# Mutating a minibinder against a HIT domain-containing protein

The target is a HIT domain-containing protein from a marine metagenome, possibly just one domain of it.

Target sequence: MIREFKDTPFELKEQEILIDGEFFRVYPDAWPACDGHLLFVPKINTTECITKTLGEAIIYGDNLIKSGKIDGYNFGMNIGESAGQSVMWPHVHFIPRHKGDVEGFPGSVRLAHKGHRGSEYYGFHPEYKDEYRKAHPLLWKDEGETE

Starting binder: MKKEKIYRFIRAVFRAYKENFGHPPTPSNLADVLIESGLFKDGSGSKAAAYRAARRNMREFERELRRIEREE

A model of the two together, with the target as the first chain:
């Protein structure tokens, strides 16, 4: 893990700061999955600061739902190489969701792991299988189906 | 300076890899980190294009990592 904020790429992104809080900053993701994909970044790499930053992401998303601007959200962190962490400073992904966004099986957070059991859903709902495979070829391939 | 901050970040990545994994980052590891953080882009806004540009830049990534290794 990088030890100080000044050594992170977020130090280089001062012109991209959307919210500059006391203990955290909010930036747009460099490669957004959708409009409104944000990163909530603690200024100190401690569990206490990270936990408070997670809370800020929740408050932000809940306020957007309450105001009707989004219908839901996903959020989370990639911690460790085994979870796909590439930038070694904690940052919380915030991904807003809208009605109709989920076109396949529910439980979207499971998609972070190849063991997400999407094939079991499509065993029960065969009418979606061909459409899902066309839309998500990498996810289906990652389940070990090579055919 | 932006160059100085980018270099400081690369040195921090180098140290973090050695501490966490017991080895320095490869040029490919460095490219991934710079792209994912948004510090290495080709200007088109395409992530795929950034990766293609990184492939062209691999010798420079390698030289930078070797330089840091000698200094450390």
């Amino acid at each position: 893990m990088i030890r100080e904020f000044k050594d992170t790429p977020f130090e280089l992104k001062e012109q991209e700061i959307l919210i500059d809080g006391e203990f955290f900053r909010v930036y747009p993701d460099a490669w957004p999955a959708c409009d409104g994909h944000l990163l909530f970044v603690p200024k100190i790499n401690t569990t206490e600061c990270i936990t408070k930053t997670l809370g800020e992401a929740i408050i932000y998303g809940d306020n957007l739902i309450k105001s009707g601007k989004i219908d839901g959200y996903n959020f989370g962190m990639n911690i460790g190489e085994s979870a796909g962490q590439s930038v070694m400073w904690p940052h919380v992904h915030f991904i807003p969701r809208h009605k109709g966004d989920v076109e396949g099986f529910p439980g979207s957070v499971r998609l972070a792991h190849k063991g997400h059991r999407g094939s079991e859903y499509y065993g029960f709902h065969p009418e979606y299988k061909d459409e899902y495979r066309k839309a998500h070829p990498l996810l289906w391939k990652d389940e070990g189906e090579t055919e | 300076m932006k160059k100085e901050k980018i270099y400081r970040f690369i040195r921090a990545v180098f140290r973090a890899y050695k501490e966490n994994f017991g080895h320095p980052p490869t040029p490919s590891n460095l490219a991934d980190v710079l792209i994912e953080s948004g510090l290495f882009k080709d200007g088109s806004g395409s992530k795929a294009a950034a990766y293609r540009a990184a492939r062209r830049n691999m010798r420079e990534f390698e030289r930078e990592l070797r330089r840091i290794e000698r200094e450390e």

All structures and binding effects here are model predictions, and experiments might show something different.

## p.Tyr17Met/p.Lys47Phe

With p.Tyr17Met/p.Lys47Phe, predicted affinity is lower than for the starting binder. Met17 rests against target Met88 as the tyrosine did, and Phe47 takes over the lysine's contact with target Trp31. Elsewhere, binder His23 and Glu36 gain hydrogen bonds to target Glu81 and Ser86, so the contacts do not explain the drop. The starting binder stays.

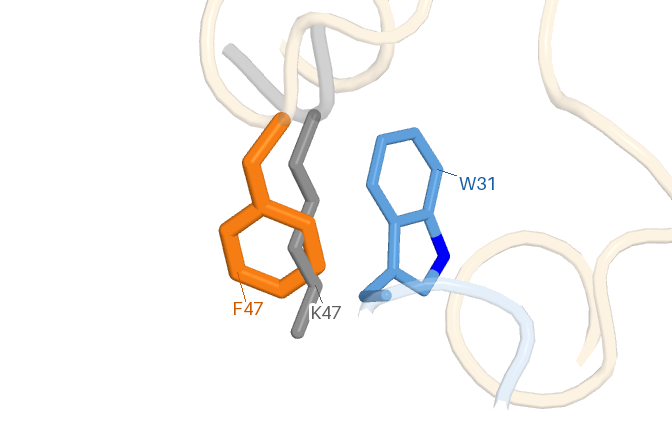
The p.Lys47Phe mutation beside target Trp31, with the old side chain in gray, the new one in orange and the target in blue. Throughout, dashed lines are the polar contacts of just the one model drawn; the text follows the consensus of the predictions, so the two can differ.

## p.Ala12Thr/p.Glu19Arg/p.Phe21Ile

The predicted effect of p.Ala12Thr/p.Glu19Arg/p.Phe21Ile is negative, and it is set aside. All three sit in the binder's first helix. Thr12 keeps the alanine's contacts with target Ile2 and Asp7, but Arg19 replaces a salt bridge to target Arg3 with a close approach of like charges. Where Phe21 lay against target Glu81 and Met88, the shorter isoleucine only grazes Glu81. Repulsion and lost packing could both contribute.

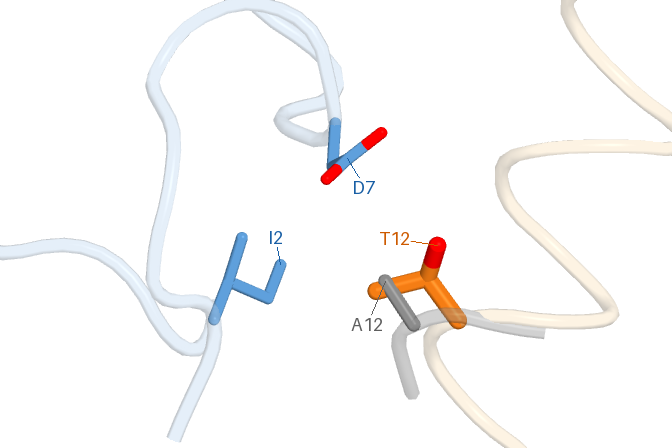
The p.Ala12Thr mutation with target Ile2 and Asp7.

## p.Asn20Asp/p.Phe21Tyr

The p.Asn20Asp/p.Phe21Tyr variant is computed to be favorable and becomes the best design so far. Asp20 preserves the asparagine's hydrogen bond to the backbone of target Met1 and adds contact with target Met88. Tyr21 keeps a ring against target Glu81 and Met88 while gaining a hydrogen bond to the Glu81 backbone, something a phenylalanine side chain cannot offer. Both conservative changes add an interaction, and either may be responsible.

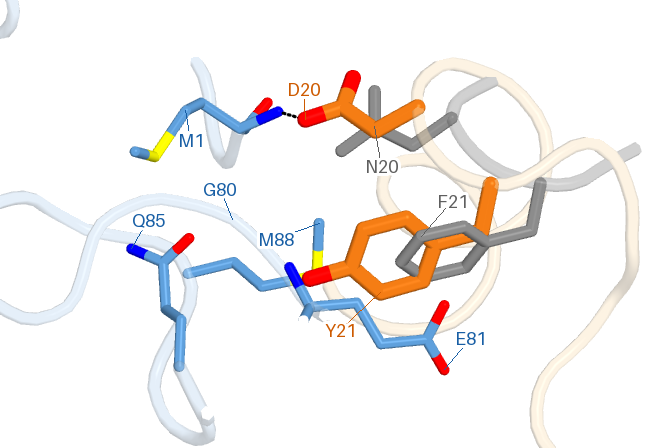
The p.Phe21Tyr and p.Asn20Asp mutations with target Met1, Gly80, Glu81, Gln85 and Met88.

## p.Phe9Val/p.Val33Phe

Predicted affinity is much lower for p.Phe9Val/p.Val33Phe, so neither mutation is kept. Phe9, in the binder's first helix, covered target Ile2, Thr8 and Pro9, while Val33, in the second, only brushed target Ser86 and Val87. The variant cannot be placed reliably on the target, leaving no new contacts to interpret. Removing a large hydrophobic side chain while adding one elsewhere may upset the fit in this background.

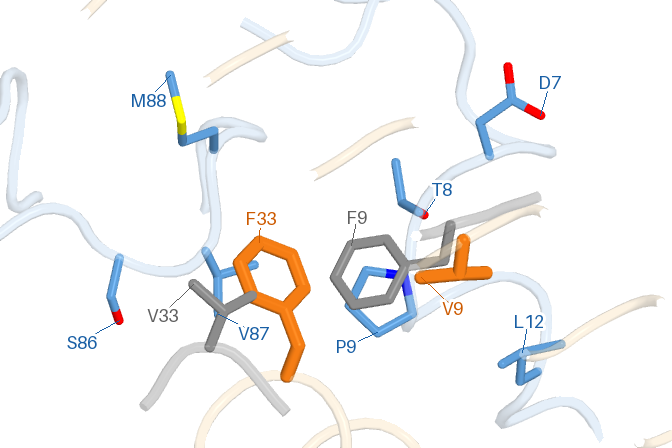
The p.Phe9Val and p.Val33Phe mutations with target Asp7, Thr8, Pro9, Leu12, Ser86, Val87 and Met88.

## p.Glu19Lys/p.Asp20Thr

By the score, p.Glu19Lys/p.Asp20Thr is inferior to the best design so far and is dropped. Thr20 reproduces the aspartate's contacts with target Met1 and Met88. Lys19, however, trades the salt bridge for a positive charge near target Arg3, as arginine did earlier, which makes charge reversal the likelier cause. Binder Ile6 also loses touch with target Leu12.

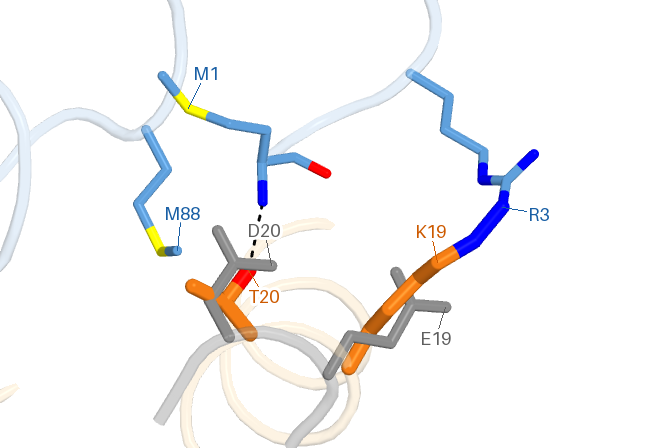
The p.Asp20Thr and p.Glu19Lys mutations with target Met1, Arg3 and Met88.

## p.Ile6Phe/p.Ser46Met

The p.Ile6Phe/p.Ser46Met pair is computed to be strongly unfavorable and is discarded. Ile6 sat against target Leu12, which the phenylalanine hardly reaches. In the binder loop before the third helix, Ser46 skimmed target Trp31, whereas Met46 finds no lasting partner. Binder Lys41 and Ala50 both lose Trp31 too, suggesting that the extra bulk disturbs the binder's hold on that ring.

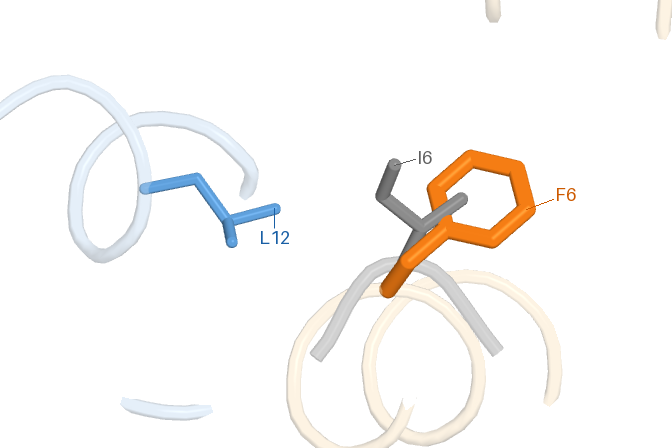
The p.Ile6Phe mutation with target Leu12.

## p.Val13Asn/p.Val33Phe

Predicted affinity is higher with p.Val13Asn/p.Val33Phe, and both mutations are carried forward. Val13, in the binder's first helix, had no consistent target contact. Asn13 nestles against target Ile2 and Met88 and hydrogen-bonds to the backbone of Ser86 and Met88; a small amide suits the exposed peptide groups of such a loop. Binder Tyr21 also gains a bond to the target Gln85 backbone, and His23 one to target Glu81, although binder Ile6 and Leu39 leave target Leu12.

Phe33 remains as peripheral as the valine was. Asn13 therefore looks like the main contributor, though it is not tested alone.

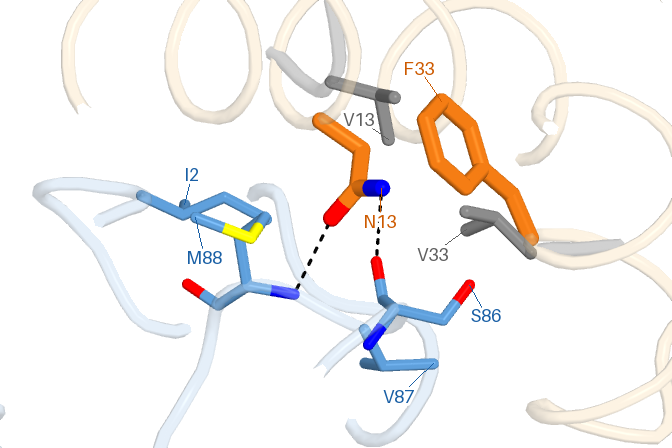
The p.Val13Asn and p.Val33Phe mutations with target Ile2, Ser86, Val87 and Met88.

## p.Phe9Val/p.His23Arg/p.Arg66Lys

For p.Phe9Val/p.His23Arg/p.Arg66Lys the predicted effect is negative, and the best design so far stands. Val9 keeps the phenylalanine's contacts with target Thr8 and Pro9 and adds Leu12. In the binder loop after the first helix, Arg23 turns the histidine's hydrogen bond with target Glu81 into a salt bridge. Position 66, in the third helix, stays off the target. These contacts look reasonable and give no clear reason for the loss.

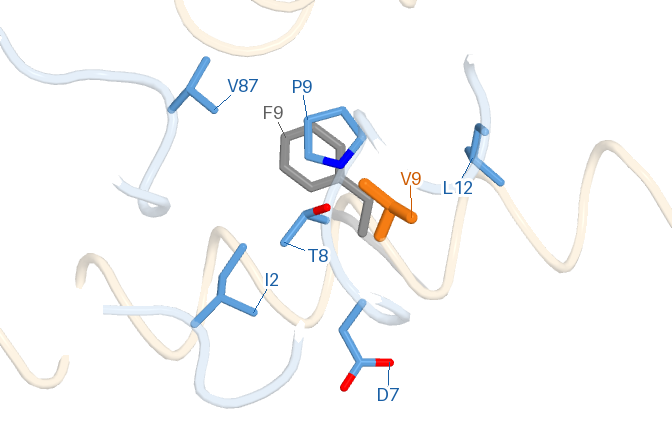
The p.Phe9Val mutation with target Ile2, Asp7, Thr8, Pro9, Leu12 and Val87.

## p.Phe9Val/p.Glu64Ile/p.Arg66Lys

The p.Phe9Val/p.Glu64Ile/p.Arg66Lys variant is superior by the score, and all three mutations are adopted. Val9 again adds target Leu12 to Thr8 and Pro9, and binder Leu39 regains Leu12, while binder Arg8 loses its hydrogen bond to the target Lys6 backbone. Positions 64 and 66 make no persistent target contact before or after.

Compared with the previous variant, this one retains His23 and adds Ile64, so either Arg23 was costly, Ile64 helps indirectly, or both. Val9 and Phe33 now coexist, despite their poor prediction together earlier. Perhaps Asn13 provides the anchoring that was missing.

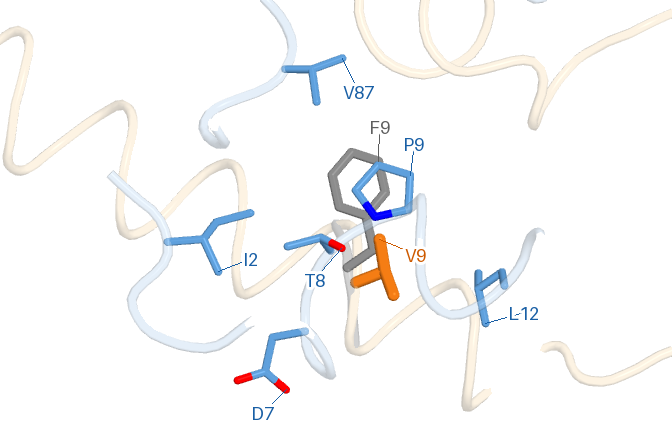
The p.Phe9Val mutation among target Ile2, Asp7, Thr8, Pro9, Leu12 and Val87.

## p.Tyr21Ile/p.His23Arg

Predicted affinity is lower for p.Tyr21Ile/p.His23Arg, which is not retained. Tyr21 spanned target Gly80, Glu81 and Met88 and hydrogen-bonded to the backbone of Glu81 and Gln85. Isoleucine, with neither ring nor hydroxyl, keeps only the contact with Glu81. Arg23 again forms a salt bridge with that glutamate in place of the histidine's hydrogen bond, apparently without making up for the loss.

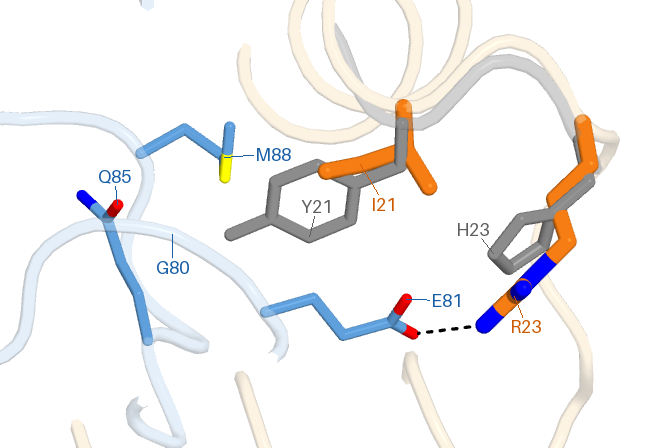
The p.Tyr21Ile and p.His23Arg mutations with target Gly80, Glu81, Gln85 and Met88.

## p.Gly38Glu/p.Gly45Ile

The predicted effect of p.Gly38Glu/p.Gly45Ile is strongly negative, so both loop glycines stay. Gly38 only skirted target Lys13 and Ala30. Glu38 presses against both and forms a salt bridge with Lys13, but also approaches the like charge of target Glu16. Ile45 has no more hold on target Trp31 than the glycine did.

Glycine permits backbone angles that other residues disfavor, so the loop may be strained. Distant losses, including binder Tyr21's bond to target Gln85, are consistent with a shift of the whole binder.

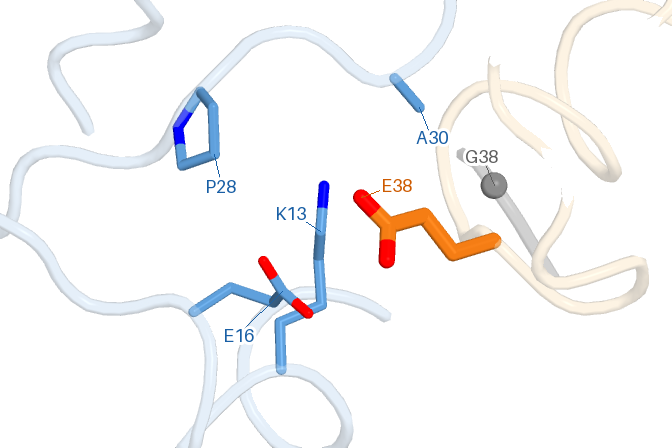
The p.Gly38Glu mutation with target Lys13, Glu16, Pro28 and Ala30.

## p.Lys41Arg/p.Lys47Arg

With p.Lys41Arg/p.Lys47Arg, predicted affinity is essentially unchanged, and the lysines remain. Arg41, in the binder loop, keeps the hydrogen bond to the target Ala30 backbone, and both arginines lie against target Trp31 as the lysines did. Either long, positively charged side chain seems to suit this aromatic ring.

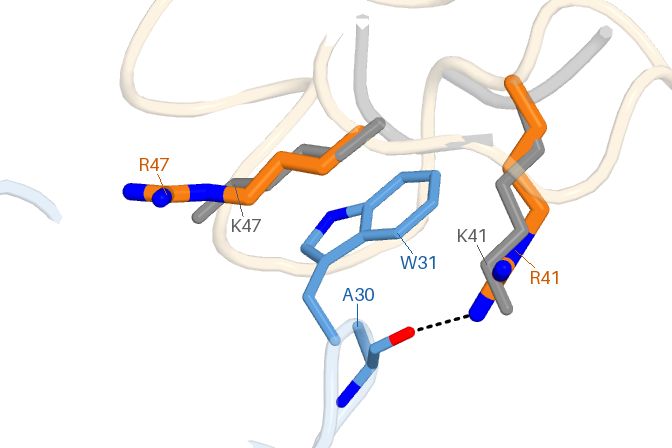
The p.Lys41Arg and p.Lys47Arg mutations with target Ala30 and Trp31.

## p.Lys5Arg/p.Ala16Glu

The p.Lys5Arg/p.Ala16Glu variant is computed to be unfavorable and is left behind. Arg5 maintains the lysine's contact with target Leu12. Ala16, in the binder's first helix, fitted against target Met1, Ile2 and Met88, but glutamate keeps only Met88. Binder Asn13 loses target Ile2, and Asp20 loses its bond to target Met1. The larger, charged side chain probably displaces the start of the target chain.

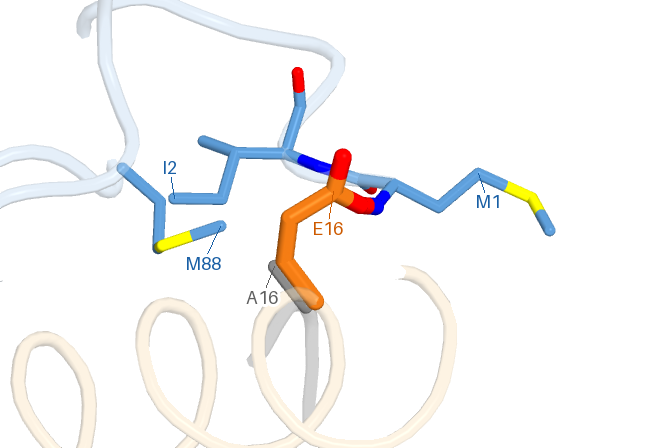
The p.Ala16Glu mutation with target Met1, Ile2 and Met88.

## p.Ala16Arg/p.Tyr21Leu

The score puts p.Ala16Arg/p.Tyr21Leu below the best design so far, which is kept. Arg16 holds none of the alanine's contacts. Leu21 touches target Met1 and Glu81 but gives up Gly80, Met88 and the tyrosine's backbone hydrogen bonds. Binder Asp20 also separates from target Met1 and Met88. A new backbone hydrogen bond between binder Ala12 and target Ile2 does not appear to compensate.

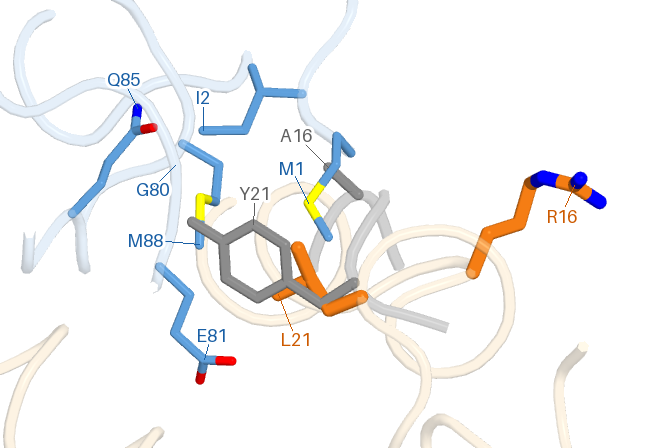
The p.Tyr21Leu and p.Ala16Arg mutations with target Met1, Ile2, Gly80, Glu81, Gln85 and Met88.

## p.Ser37Tyr/p.Lys47Glu

Predicted affinity is far lower with p.Ser37Tyr/p.Lys47Glu, and both are rejected. In the binder's second helix, Tyr37 retains the backbone hydrogen bond to target Lys13 but exchanges the serine's contact with target Pro9 for Phe10 and Val87. Glu47 still meets target Trp31, though a carboxylate is generally a poorer partner for an electron-rich ring, and binder Ala50 loses Trp31. Crowding, charge reversal or both could be responsible.

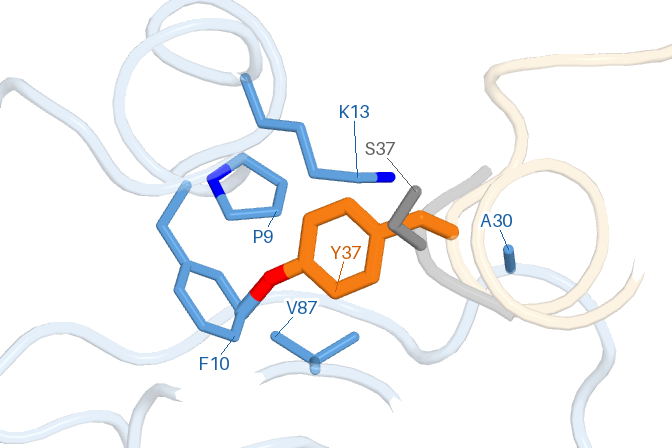
The p.Ser37Tyr mutation with target Pro9, Phe10, Lys13, Ala30 and Val87.

## p.Lys5Phe/p.Ala16Met/p.Gly45Ala

The predicted effect of p.Lys5Phe/p.Ala16Met/p.Gly45Ala is negative, and none of the three is kept. Phe5 adds target Glu11 to the lysine's contact with Leu12, and Ala45 stays at the fringe of target Trp31. Met16 keeps only target Met88, while binder Asn13 and Asp20 again lose their links to target Ile2 and Met1. Acidic, basic and hydrophobic replacements all disrupt this corner, suggesting that size is what matters at position 16.

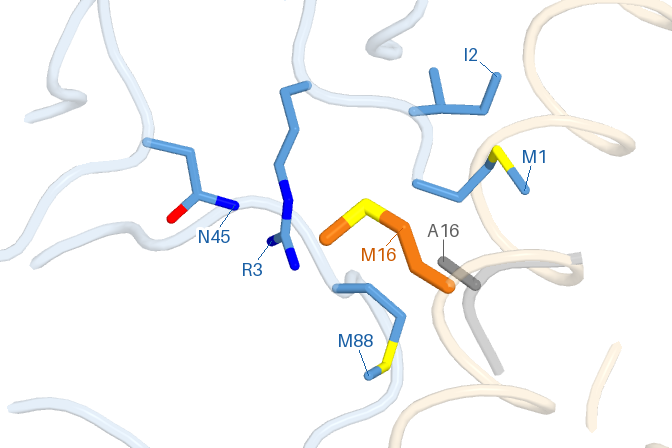
The p.Ala16Met mutation with target Met1, Ile2, Arg3, Asn45 and Met88.

## The resulting design

The best design overall carries p.Phe9Val/p.Val13Asn/p.Asn20Asp/p.Phe21Tyr/p.Val33Phe/p.Glu64Ile/p.Arg66Lys. Its predicted affinity is much higher than the starting binder's, and its interface is modelled with confidence.

Final binder: MKKEKIYRVIRANFRAYKEDYGHPPTPSNLADFLIESGLFKDGSGSKAAAYRAARRNMREFERILKRIEREE

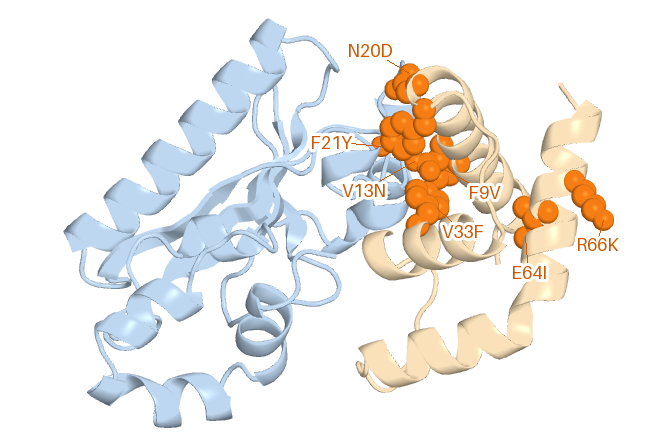
The whole final complex, with the target in pale blue, the binder in pale orange and the side chains that differ from the start as orange spheres.

## What the predictions favor against this target

Since every variant combines mutations, preferences at single positions are inferences. The predictions favor a first helix that keeps small residues, Ala12 and Ala16, against the start of the target chain. Around them, side chains should pair with the target's backbone while touching its Met88: Asn13 with Ser86 and Met88, Asp20 with Met1, and Tyr21 with Glu81 and Gln85. Binder His23 adds a hydrogen bond to target Glu81.

Target Pro9 and Leu12 take hydrophobic contact from binder Val9 and Leu39, with Phe33 and the small Ser37 also meeting Pro9 and Lys5 meeting Leu12. Target Trp31 is surrounded by binder Ile35, Ala50 and long basic side chains at 41 and 47, where lysine and arginine serve about equally.

The predictions argue against a positive charge at binder position 19 near target Arg3, large residues at 16, and aliphatic replacements for the ring at 21. More tentatively, avoid arginine at 23, glutamate or phenylalanine at 47, added bulk at 6, 37 and 46, and replacing the loop glycines at 38 and 45.